Researcher: How does a small helical binder cover a surface where oily side chains lie among charged ones? The target is a CID domain-containing protein from Orbiculariae.

Target sequence: MAKELIIEKLERKFASLTRSKESIQAVSSWMINNDEFYEVIVEQWFISLSKDINALTMFYVANEIIQSCVRRKAPQYRDAFAKVLEKAVCLAKVKEIKPDVCRLLSIWREREIYDEEFYQKVLNKLNSEVDAFI

Starting minibinder: GSSSESDSELELTVKKIIVIAKFLDSDDEEAKEKLDKLKEAYRQGGGNEEEIEEAIDELLKAIFKSDDSSSSDDEQ

Predicted complex (target, then binder):
Amino acid sequence: MAKELIIEKLERKFASLTRSKESIQAVSSWMINNDEFYEVIVEQWFISLSKDINALTMFYVANEIIQSCVRRKAPQYRDAFAKVLEKAVCLAKVKEIKPDVCRLLSIWREREIYDEEFYQKVLNKLNSEVDAFI
Amino acid sequence: GSSSESDSELELTVKKIIVIAKFLDSDDEEAKEKLDKLKEAYRQGGGNEEEIEEAIDELLKAIFKSDDSSSSDDEQ
Repeated sequence: MAKELIIEKLERKFASLTRSKESIQAVSSWMINNDEFYEVIVEQWFISLSKDINALTMFYVANEIIQSCVRRKAPQYRDAFAKVLEKAVCLAKVKEIKPDVCRLLSIWREREIYDEEFYQKVLNKLNSEVDAFI
Repeated sequence: GSSSESDSELELTVKKIIVIAKFLDSDDEEAKEKLDKLKEAYRQGGGNEEEIEEAIDELLKAIFKSDDSSSSDDEQ
């Protein structure tokens, strides 16, 4: 029941999400405040990202969480997002937002949020050929 | 025969998800099963939109849970 309520609330918040800083911060803060459900929250983020025609705003939500979650006492989000990002960056290529995602990765790398092994894995997937549209 | 498909947003989404699944999950049996189910539902002319959307959700859940980093790993 609590898991289903979390998913329902997230779907509504993502549906109302806009590119404004205020909207992104409101949604990311809600996700941080409900960090006991972080696995379900990150799962729903990935599902919604995969369905979103414009995934860039969803990556900005992830960026807000990744950069603030340790300070805000929800550090488990860093590992959870690291794992899903190996899959989600393939969407950046398909959704034509690769330069923007590369810029986010560069910021995280400069701030040493993740180790170099992470960046090599993720950049390899981002730069690989996912191109065989049917 | 896709010459007259009018629901371009769903079609585009399904095609993108199929591409992503092929890239991510060559070895995960659950993801392969869900991918085949989605392909079949879509190939039969779309059928029920609800059935296709449920198949998409099930595939995405399987991809999220997939732990396919172990195939042909670095052997370390």

Modeller: It has to bury the oily parts while leaving the charges water or a polar partner. The structures and outcomes here are all computed, with no experiments behind them.

Researcher: What happens with V19→I in binder helix 1 and E54→R in helix 3?

Modeller: Computed binding goes down sharply, leaving no reliable pose. V19 originally rests against the target's V130 and F133, while E54 has no steady partner. Neither the extra bulk nor the reversed charge is isolated.

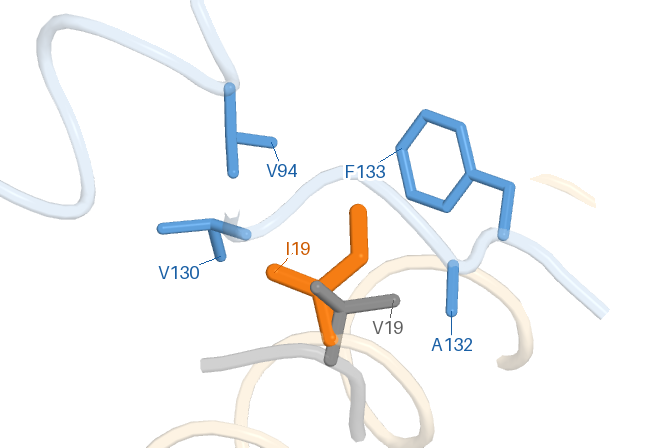
V19→I overlaid on the earlier pose near target V130 and F133, with the old side chain gray, the new orange and target residues blue. Only one of the repeated predictions is pictured each time, with dashes for its possible hydrogen bonds; some don't hold up in repeat predictions, and the text doesn't count them.

Researcher: And T13→S, F23→H and K65→R?

Modeller: Predicted affinity is lower, and the placement uncertain. T13 and K65 only graze the target, but F23 covers its C90 and V130, which may suit a polar histidine less well.

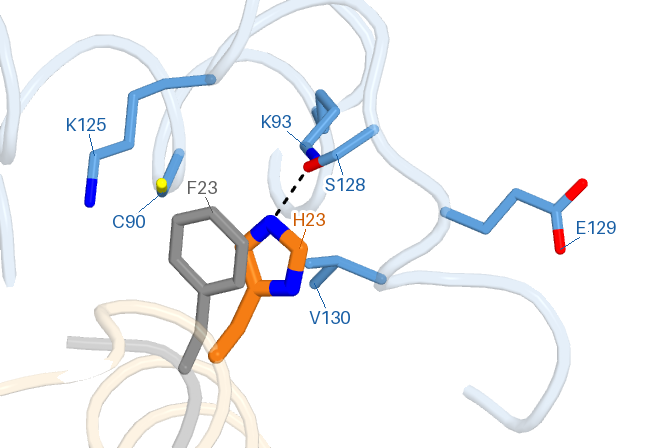
F23→H near target C90 and V130.

Researcher: What about V19→I with D57→Q and K65→D?

Modeller: Computed binding goes down a long way, with no dependable pose. Glutamine gives up D57's salt bridge to target K51, and D65 brings an acid near target E43. Either could contribute.

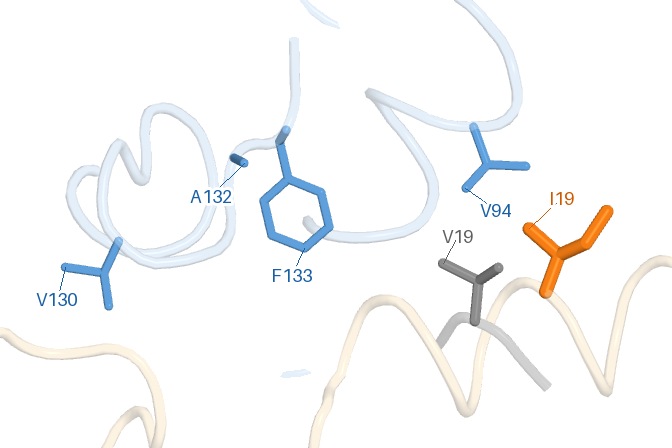
V19→I near target V130 and F133.

Researcher: How do K15→P, K61→R and F64→I fare?

Modeller: Predicted affinity is much lower, and the binder finds no settled position. In the starting design, K61 lies against target I47 and F64 against V42, E43, F46 and V84. Isoleucine lacks that broad ring, and proline may also disrupt helix 1.

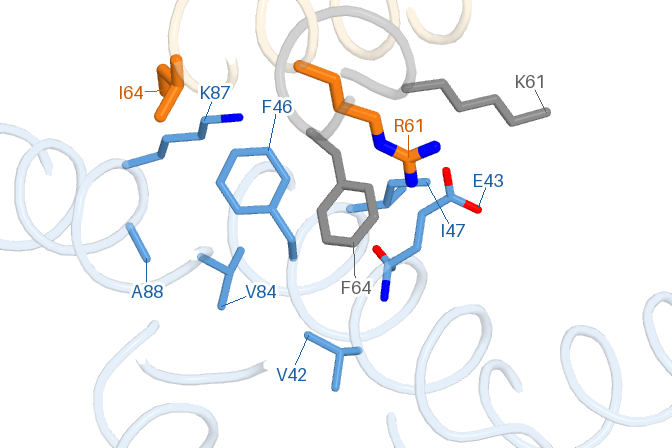
F64→I and K61→R overlaid on the earlier pose near target F46, I47 and V84.

Researcher: Suppose F23→M comes with F64→D?

Modeller: Computed binding goes down steeply, without a trustworthy pose. Methionine stays hydrophobic, whereas aspartate puts a charge into a largely oily patch beside target E43. That makes D64 the likelier cause, though the pairing leaves it unproven.

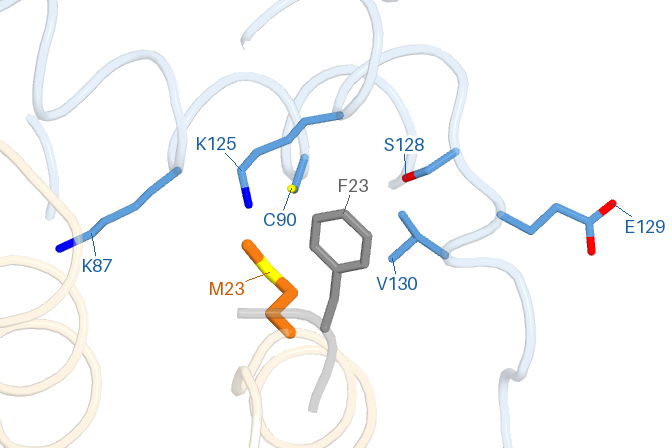
F23→M overlaid on the earlier pose near target C90 and V130.

Researcher: What do E9→A, D57→L and I63→Y do?

Modeller: They give a far lower predicted affinity and an unresolved placement. The variant trims E9, which meets target I53, removes the acid facing K51, and enlarges the side chain against F46. Their effects cannot be separated.

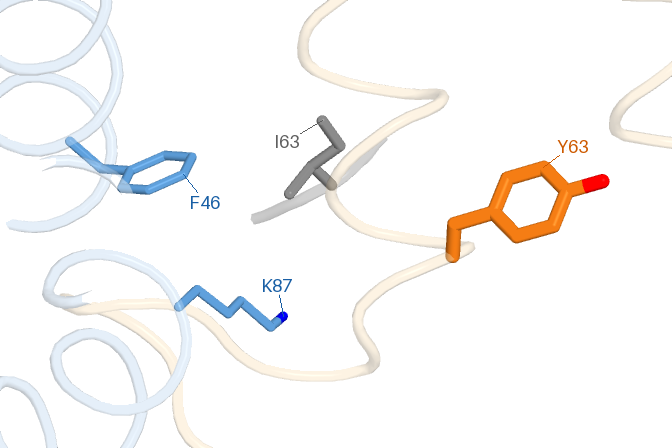
I63→Y overlaid on the earlier pose near target F46 and K87.

Researcher: And the acidic set K16→E, I20→E and K61→D?

Modeller: Computed binding goes down, and no pose is convincing. The original residues touch target V94, L91 and I47, respectively. These hydrocarbon side chains offer a carboxylate nothing to replace lost water, which may explain the decline.

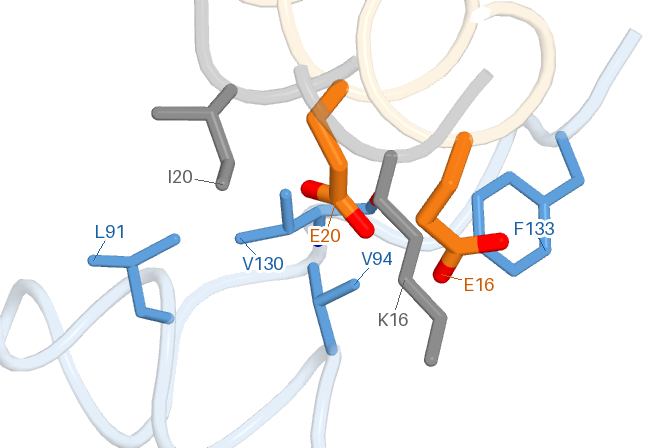
I20→E and K16→E overlaid on the earlier pose near target L91 and V94.

Researcher: What follows from F23→Y, D57→Y and F64→L?

Modeller: Predicted affinity is lower, with the arrangement in doubt. The variant adds a hydroxyl near target C90 and V130, drops the K51 salt bridge and removes the ring beside F46. Any of these might matter.

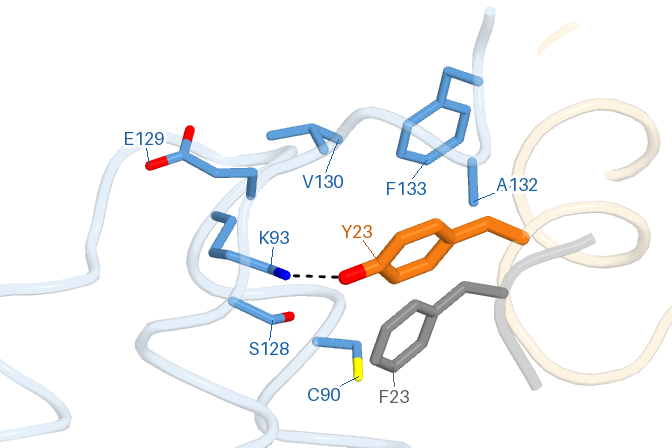
F23→Y near target C90 and V130.

Researcher: How about V19→I, D57→T and S71→A?

Modeller: Computed binding goes up, making this the best design so far. I19 keeps target F133 but loses V130. T57 replaces the salt bridge with a hydrogen bond to K51, and A71, in a loop, brushes target K121. No single change earns the credit, but V19→I is evidently tolerable here, and the salt bridge dispensable.

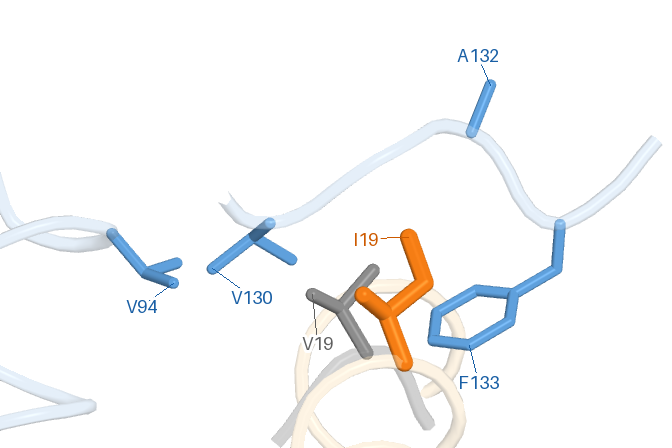
V19→I near target V130 and F133.

Researcher: With those kept, what does I20→F do?

Modeller: Predicted affinity is higher, and the change is carried forward. Isoleucine touches target L91 and V94; phenylalanine reaches F46, K87, C90 and L91, while binder F23 gains K93 and V94. The larger ring probably fills the space between target helices more completely.

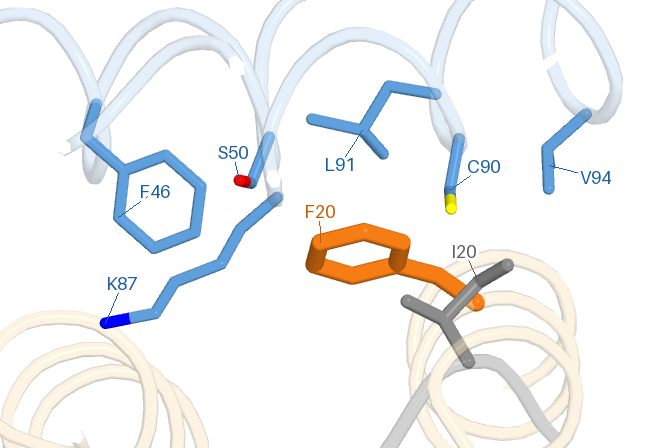
I20→F among target F46, K87, C90 and L91.

Researcher: What about I19→F, F64→Y and K65→I?

Modeller: Computed binding goes down heavily, leaving no credible pose. F19 adds bulk by target F133, and I65 removes a charge near E43. Tyrosine keeps the ring at 64, but its hydroxyl may fit poorly among V42, F46 and V84.

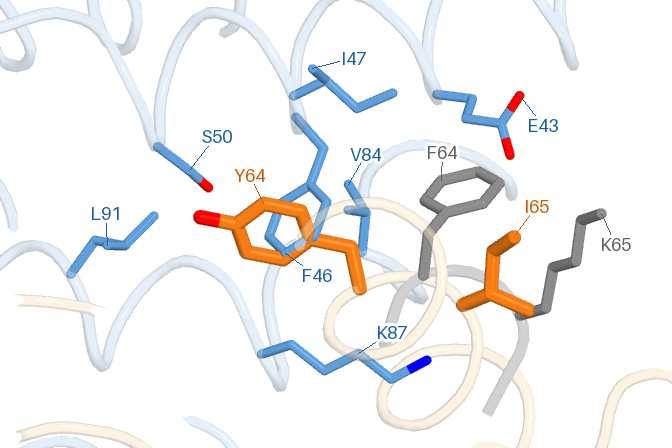
F64→Y and K65→I overlaid on the earlier pose near target E43, F46 and V84.

Researcher: And L24→V with L60→V?

Modeller: Predicted affinity is far lower, and the docking unreliable. In the best design so far, L24 meets target K87 and C90, while L60 spans F46, I47, S50 and K51. Valine is shorter and less favorable in helices, so both reach and fold may suffer.

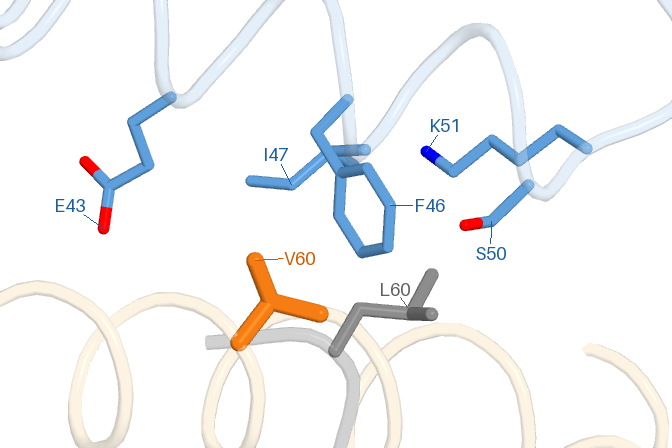
L60→V near target F46, I47, S50 and K51.

Researcher: What comes of D7→R and F23→M?

Modeller: Computed binding goes up, and both are kept. Position 7 has no steady target contact before or after. M23 retains V94 and V130 and trades K93 for C90, perhaps because a flexible chain fits well beside F20. A longer-range charge effect from R7 remains possible.

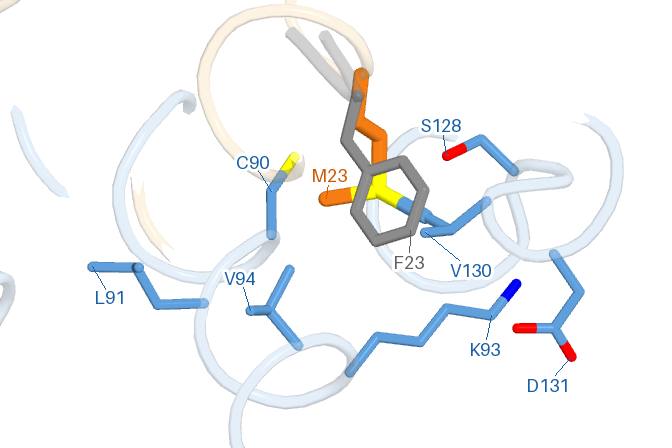
F23→M near target C90, V94 and V130.

Researcher: What does F64→G do alone?

Modeller: Predicted affinity is much lower. The backbone hydrogen bond to target K87 survives, but the contacts with V42, E43, F46 and V84 vanish, and binder L60 loses F46. This isolates position 64 and suggests its ring anchors the interface, although glycine may also loosen the helix.

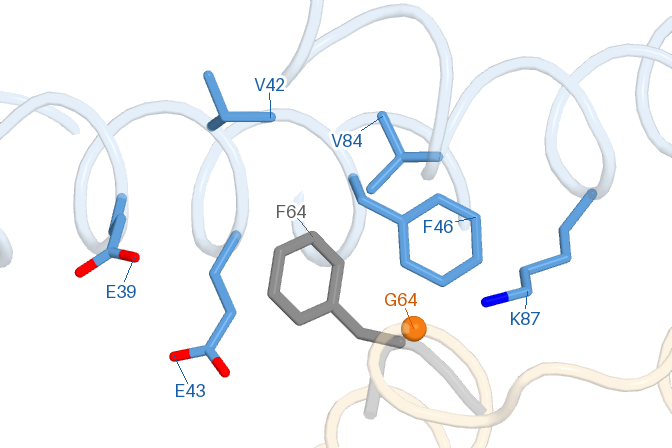
F64→G near target V42, E43, F46 and V84.

Researcher: And K22→Q with K37→D, in helices 1 and 2?

Modeller: Computed binding is about level, so neither is kept. Neither lysine has a steady target partner. Q22 only skims V130 and A132, and D37 gains nothing, consistent with positions outside the core interface.

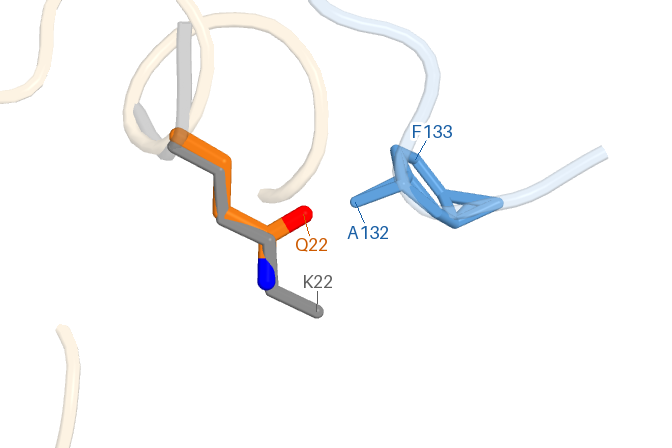
K22→Q near target A132 and F133.

Researcher: What about F20→V, E53→K and L60→F?

Modeller: Computed binding goes down sharply. V20 loses target F46 and K87 while gaining V94. Binder E53's salt bridge to target K51 becomes a glancing contact between like charges. F60 trades K51 for L91, and binder I19 and T57 pick up V94 and I47. These gains apparently fail to offset the losses.

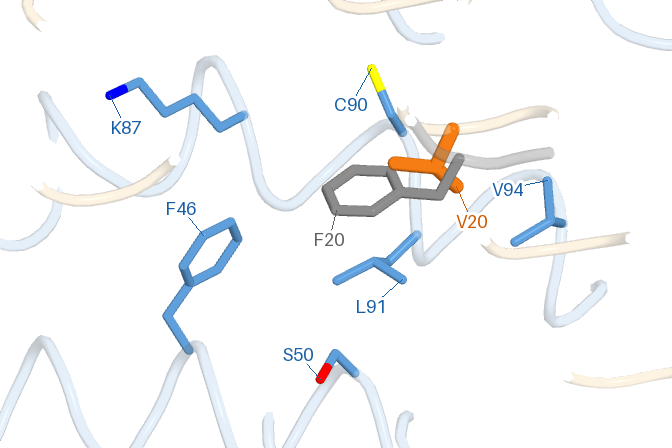
F20→V near target F46, C90, L91 and V94.

Researcher: Which design is best overall?

Modeller: The one carrying D7→R, V19→I, I20→F, F23→M, D57→T and S71→A. Its predicted affinity is far higher than the start's, and its modelled interface is confident.

Final sequence: GSSSESRSELELTVKKIIIFAKMLDSDDEEAKEKLDKLKEAYRQGGGNEEEIEEAITELLKAIFKSDDSSASDDEQ

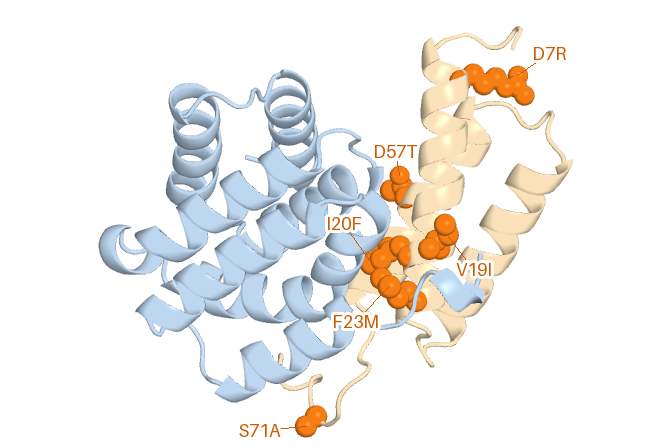
The final complex, with the target pale blue, the binder pale orange and side chains that differ from the start as orange spheres.

Researcher: What does this target want from a binder?

Modeller: The predictions favor a hydrophobic face built from helices 1 and 3. Single changes support phenylalanine at binder position 20, against target F46, C90 and L91, and at 64, against V42, F46 and V84. With less direct evidence, they favor leucines at 24 and 60, isoleucine at 63 and a flexible nonpolar chain such as methionine at 23.

Around that core, target K51 takes polar partners, an acid at 53 and a hydrogen-bonding residue at 57, while K87 bonds to the binder backbone at 63, 64 and 66. The predictions argue against shrinking the core side chains and, more tentatively, against acids on the oily surface, a positive charge facing K51 or proline within a helix.